Mutating a nanobody against a DUF5348 domain-containing protein

The target is a DUF5348 domain-containing protein from Bacillota: MHHVHQLVYCPSSKRWHAYEGENYCCPILAGDVICIRVQDRYFPARVERDTRWYLLIGDDKFVLHPKQKYDTILLF

The starting nanobody, numbered sequentially like the target: QVQLVESGGGLVQAGGSLRLSCAASGSISSDNVRGWYRQAPGKQRELVAAIILGDTIKYADSVKGRFTLSRDNAKNTVYLQMNSLKPEDTAVYYCNVISGYEYWGQGTQVTVSS

Folding the sequences together gives this model.
């Protein structure tokens, strides 16, 4: 699906970047709402940063690990 | 397990209005996103409007003030009221639901003549 992106952490900018395949799309900003894929299902989440990047999925915090890659549907 | 039926597209003069409907059958979780995307020939598909978690509505900048997204929960339907239509709004409009999985409608053509 062409609007599904992979989130990859960029150490030089200290931000998560969205890619469609090898093509850079955009940075992810705190306050953005995205859908994150967990075990083949998508959940809406708000992107947040305090000392670490995390997603708020309902009331739960999901910490984004910089060495992991995550599939997402962008909502912007 | 979710099927989407779109209606309301067509041909309209600039300045006119159309109302798109997207009825969903099947079970949609409370943690869902419902909305509309559009794609003009040779362009990337873009978000038009979405209701996130049933409460927050987000609009593309190009349609703010002209388009209104609403819902009727009893009919399991979302509506896109499109006012003050412009030729650049011409596109195939797709209903989209994210409820665990992503579901798409078949697309409905909206053509705005000058």
């Amino acid at each position: 699906m062409h609007h599904v992106h992979q989130l990859v952490y960029c150490p030089s900018s200290k931000r998560w970047h969205a890619y469609e395949g090898e093509n850079y799309c955009c940075p992810i900003l705190a306050g953005d709402v995205i859908c994150i894929r967990v075990q083949d299902r998508y959940f809406p989440a708000r992107v947040e940063r305090d000392t670490r990047w995390y997603l708020l999925i309902g009331d739960d915090k999901f910490v984004l690990h910089p060495k992991q890659k995550y599939d997402t549907i962008l909502l912007f | 397990q979710v099927q989407l039926v779109e209606s309301g597209g067509g041909l309209v003069q600039a300045g006119g209005s159309l109302r798109l409907s997207c009825a969903a059958s099947g079970s949609i979780s409370s943690d869902n996103v419902r909305g509309w995307y559009r794609q003009a020939p040779g362009k990337q598909r873009e978000l038009v409007a979405a209701i996130i978690l049933g409460d927050t509505i987000k609009y593309a900048d190009s349609v703010k003030g002209r388009f209104t997204l609403s819902r009727d929960n009893a009919k399991n339907t979302v509506y896109l009221q499109m006012n003050s239509l412009k030729p650049e709004d011409t596109a195939v409009y797709y209903c989209n639901v994210i409820s665990g999985y992503e579901y798409w409608g078949q697309g409905t053509q909206v053509t705005v003549s000058s």

All structures here are predicted, and every effect on binding is computed from those models rather than measured.

The first mutant, R34M/T56L/E102D, ranks better than the start and is carried forward. In CDR2, leucine 56 rests against the target's V33, where threonine made no steady contact. In CDR3, the shorter aspartate gives up glutamate's contacts with target H3 and I73 and hydrogen bonds to the backbone of H2, against which the nanobody's framework residues Y37 and W104 now also pack. Position 34 has no steady contact either way. The added hydrophobic contact and the shift toward H2 could both help, but their effects cannot be separated.

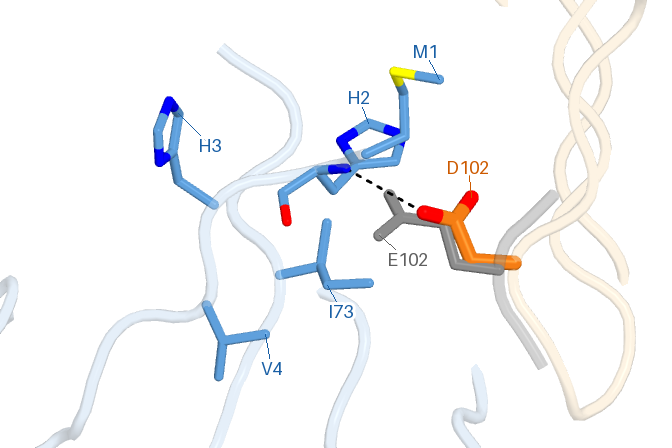
E102D, with the old side chain in gray, the new one in orange, and target residues including H2, H3 and I73 in blue. The close-ups each come from a single predicted structure, whose polar contacts are dashed; the discussion ignores those that don't recur across predictions.

I98P/Y101A, made on that design, is predicted to bind far more weakly, and the model cannot place it reliably. In CDR3, I98 sat against the target's H2, C35 and I73, while Y101 only grazed its D40 and R41. Proline would shorten the reach into that patch and constrain the backbone, and alanine removes an aromatic ring.

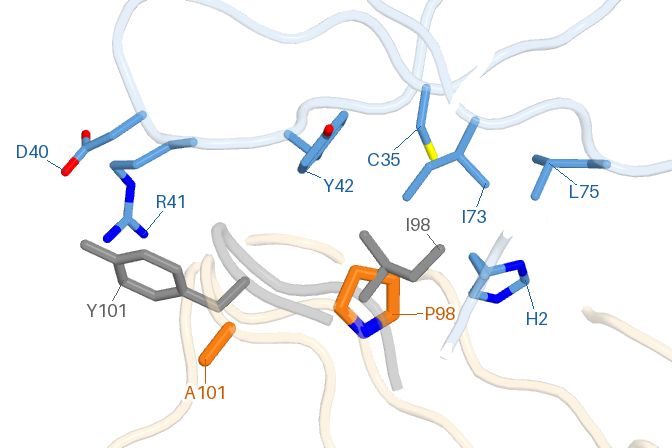
I98P/Y101A laid onto the earlier design's pose, with target H2, C35, R41 and I73.

With I52S/L56Y/D102Y the modelled interaction gets weaker, and the binding position is uncertain. Serine probably cannot replace the hydrophobic cover that I52 in CDR2 gave the target's V33 and L75. The tyrosines also put large rings where L56 met target V33 and D102 bonded to H2.

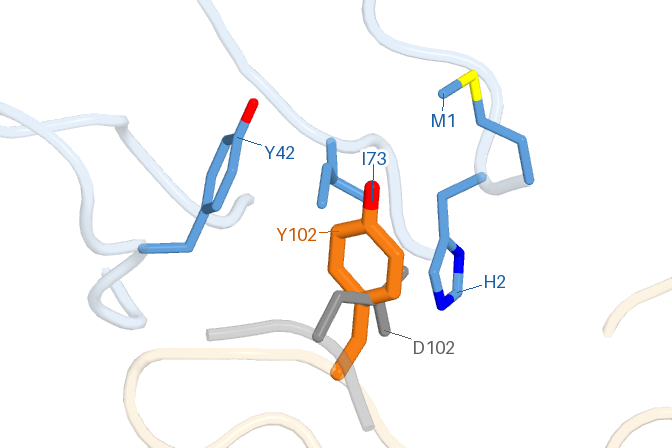
D102Y beside target M1, H2, Y42 and I73.

K58M/G100L ranks worse, with no dependable pose. K58 in CDR2 only brushed the target's L75 and F76, but G100 in CDR3 made a backbone-to-backbone hydrogen bond with target Y42. Glycine lets main chains approach closely, so leucine may obstruct that pairing, though neither change is tested alone.

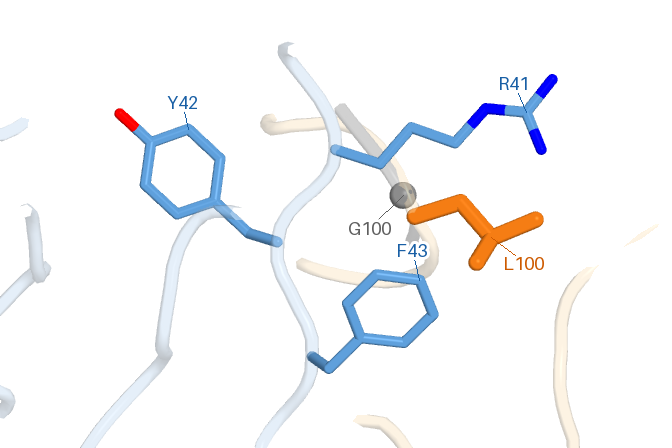
G100L beside target R41, Y42 and F43.

S30R gives a predicted gain and joins the best design so far. Neither serine nor arginine at this CDR1 position touches the target steadily, so direct contact does not explain it. The differences lie elsewhere in the nanobody: L47 now packs against the target's F76, D102 meets its I73, and K58 hydrogen bonds to the backbone of its L75. The effect may be indirect, through how the nanobody sits.

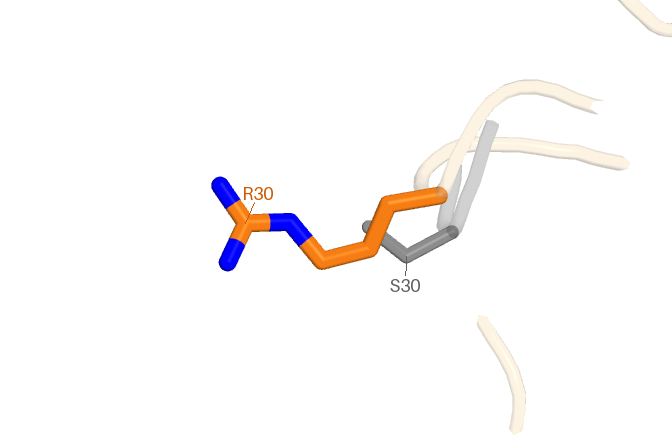
S30R, with no target residue close enough to be drawn.

For N32F/I98F the predicted loss is large, and no convincing complex emerges. N32 in CDR1 only skimmed the target's P44, whereas I98 was seated against its H2, C35 and I73. Phenylalanine keeps position 98 hydrophobic, but its broad, rigid ring may not fit there. The ring at 32 could also be responsible.

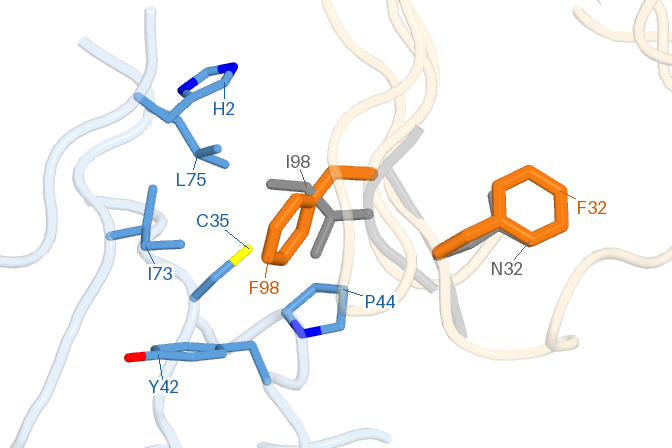
N32F/I98F with target H2, C35, P44 and I73.

N32D/L56I is predicted to bind more tightly and becomes the best design so far. Aspartate 32, like asparagine, hardly reaches the target's P44. Leucine 56 had by now drifted to a glancing contact with target V33 and R46, and isoleucine restores the packing on V33. Nearby in CDR2, I52 gains target P44, L53 gains target V33, and K58 settles against target L75. The nanobody's own V33 loses P44, and its D102 loses I73. A snugger CDR2 is a plausible explanation, although the aspartate may contribute.

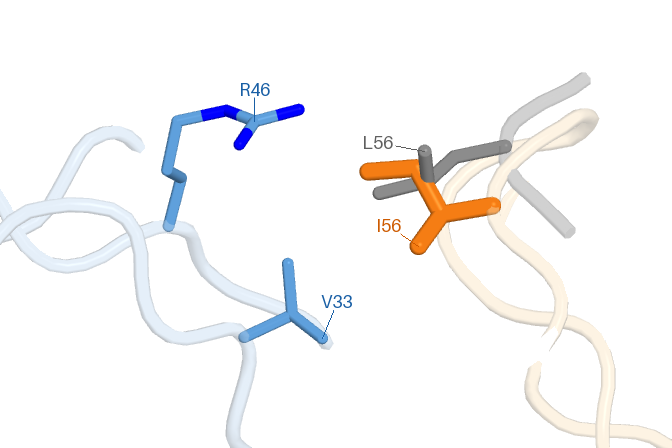
L56I beside target V33 and R46.

D31I/D32N/Y101R ranks far worse than that design. Isoleucine 31 makes fuller contact with the target's P44 than aspartate did, and position 32 stays marginal. However, Y101 had been lying against target R41, and arginine puts a positive charge beside that positive side chain. Repulsion is a likely contributor. Among other shifts, the nanobody's V33 and L47 lose the target's L75 and F76, respectively.

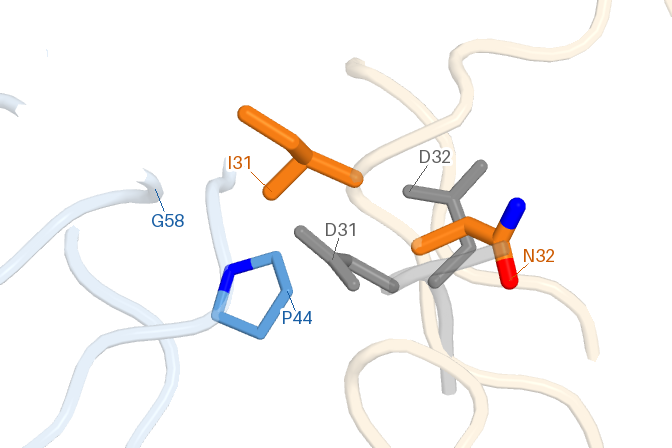
D31I/D32N with target P44 and G58.

The modelled interaction is much weaker for D32T/L53R/Y101S. Threonine 32 remains on the fringe of the target's P44. Arginine 53 keeps leucine's contact with P44 but loses target V33, and serine 101 has no steady contact where tyrosine met target R41. The nanobody's L47, I56 and K58 also lose packing. Putting polar groups in place of nonpolar surface in both CDR2 and CDR3 probably loosens the fit.

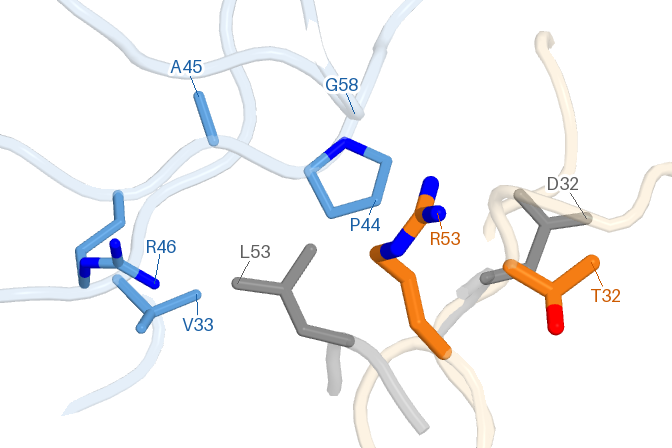
D32T/L53R with target V33, P44 and R46.

L53V/Y101L also brings a large predicted loss. Valine still touches the target's P44 but no longer its V33, and leucine 101 only grazes its D40 and R41. The nanobody's I52, I56 and K58 each give up packing too. Both replacements are hydrophobic, so reach and shape seem to matter: valine is shorter than leucine, and leucine lacks the flat face that tyrosine can offer an arginine.

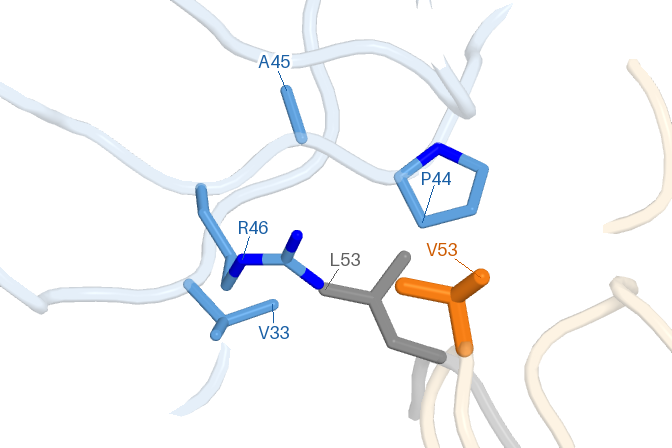
L53V beside target V33, P44 and R46.

I98V is predicted to bind more weakly. Valine keeps the target's C35 and I73 and picks up Y42, but loses H2. This single change removes just one methyl group, which suggests that isoleucine's full length is needed to span the patch.

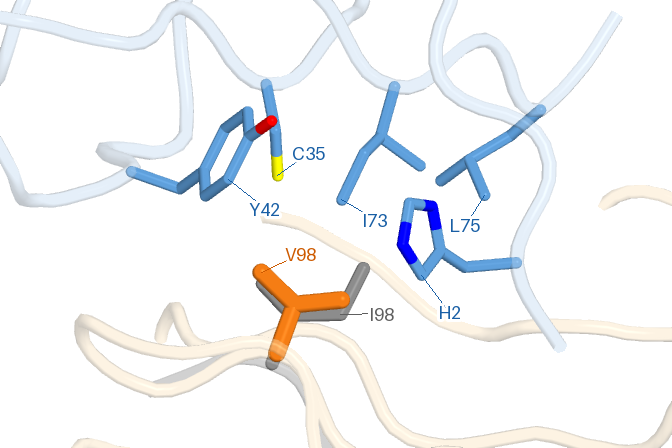
I98V among target H2, C35, Y42 and I73.

L53R on its own ranks far worse. Leucine lay against the target's V33 and P44, whereas arginine finds no steady partner. The rest of CDR2 shifts: I52 leaves target V33 and L75, and new contacts from I57 to V33 and from K58 to F76 apparently do not compensate. A charged side chain seems ill suited to this nonpolar spot, and it could account for much of the loss in D32T/L53R/Y101S.

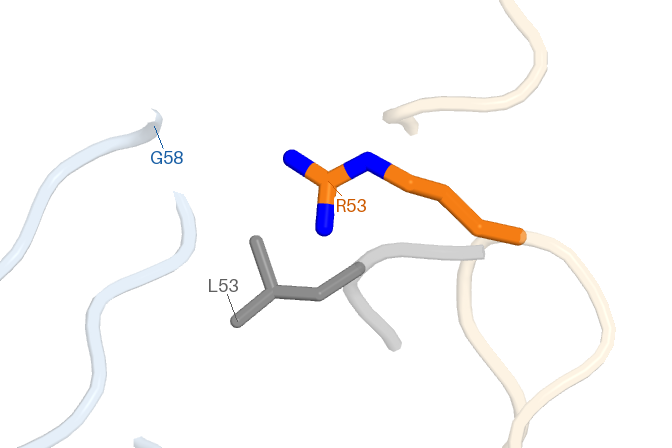
L53R, with the old binder laid onto the new pose and target G58 drawn.

D32L/I52W/K58I is predicted to bind much more weakly. Tryptophan 52 keeps the target's V33 and P44 but trades L75 for A45, while the nanobody's L53 and I56 lose their packing, as though the large ring displaced them. Isoleucine 58 meets target F76, but cannot supply lysine's hydrogen bond to the L75 backbone. Leucine 32 has no steady contact.

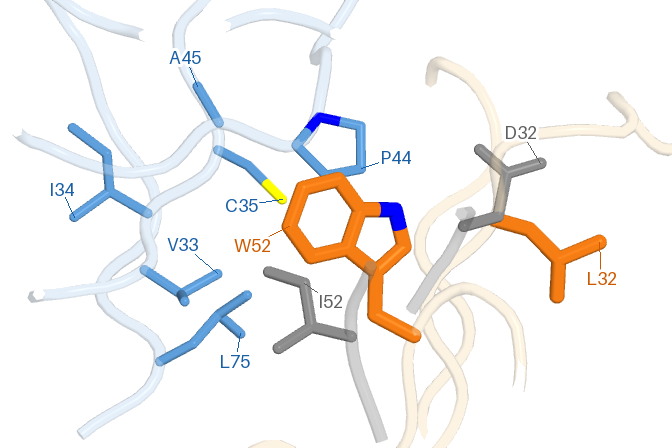
D32L/I52W with target V33, P44, A45 and L75.

With L53Y/I98S/G100V the predicted loss is again large, and the model finds no trustworthy placement. Tyrosine adds bulk where L53 met the target's V33 and P44, serine strips away the nonpolar surface that I98 offered its H2, C35 and I73, and valine may crowd the backbone bond to its Y42. Any of these could be responsible.

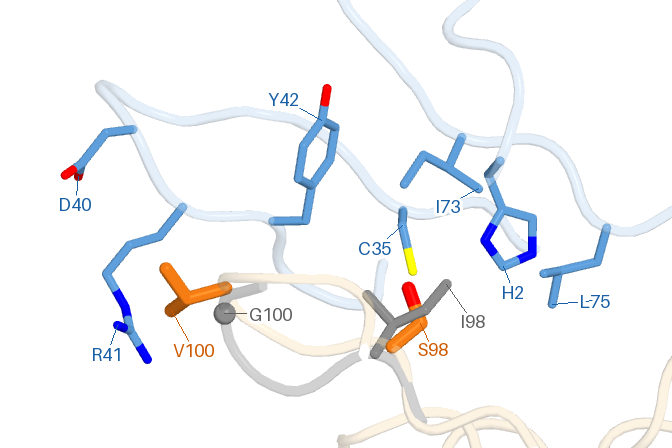
I98S/G100V laid onto the earlier design's pose, with target H2, C35, Y42 and I73.

I52R/I56P/N96E ranks far worse, and its pose is unresolved. Arginine brings charge to where I52 covered the target's V33, P44 and L75, and proline may distort CDR2 where I56 met that same valine. In CDR3, N96 hydrogen bonded to target H2, a bond that the longer, charged glutamate may not reproduce.

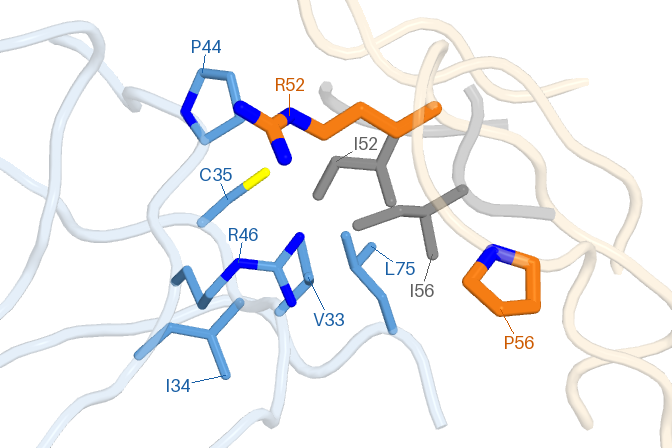
I52R/I56P with target V33, P44, R46 and L75.

D31E leaves the ranking essentially unchanged and is not kept. Both acids only skim the target's P44, so the extra methylene in CDR1 seems to make little difference.

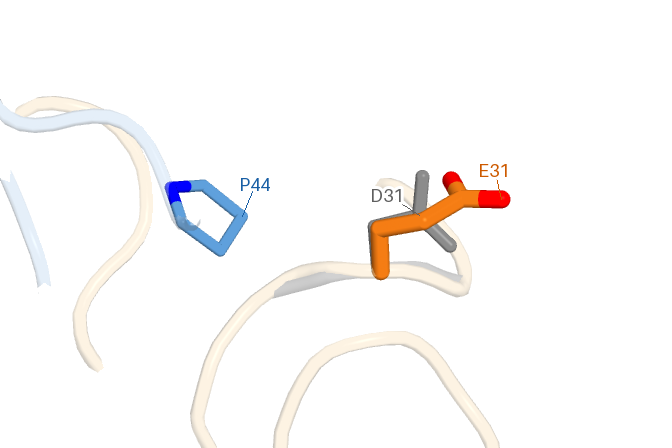
D31E beside target P44.

The best design overall is the one reached with N32D/L56I, which differs from the start by S30R/N32D/R34M/T56I/E102D. It ranks far better than the start, and its interface is predicted with confidence.

Its sequence is: QVQLVESGGGLVQAGGSLRLSCAASGSISRDDVMGWYRQAPGKQRELVAAIILGDIIKYADSVKGRFTLSRDNAKNTVYLQMNSLKPEDTAVYYCNVISGYDYWGQGTQVTVSS

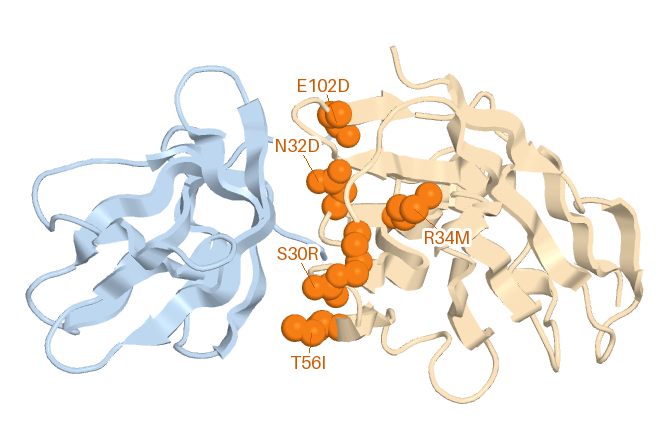
The final complex, with the target in pale blue, the binder in pale orange, and the side chains that differ from the start as orange spheres.

The predictions favor medium-sized aliphatic side chains over the target's V33, P44 and L75, supplied by the nanobody's I52, L53 and I56. At the edge of this patch, the nanobody's V33 and L47 cover target L75 and F76, and K58 bonds to the L75 backbone. In CDR3, they favor isoleucine at 98 to span target H2, C35 and I73, glycine at 100 to pair with the Y42 backbone, and tyrosine at 101 against R41. The target's H2 is met by hydrogen bonds from Y37, N96 and D102, with W104 packed alongside. Arginine at 30 is favored too, for no evident direct reason.

The clearest things to avoid are arginine at 53 and shortening I98, each of which gives a predicted loss on its own. On the less certain evidence of combined changes, the models also disfavor aromatic, polar or proline replacements in the aliphatic contacts, a branched side chain at 100, and removing the ring at 101, especially for a positive charge beside the target's R41.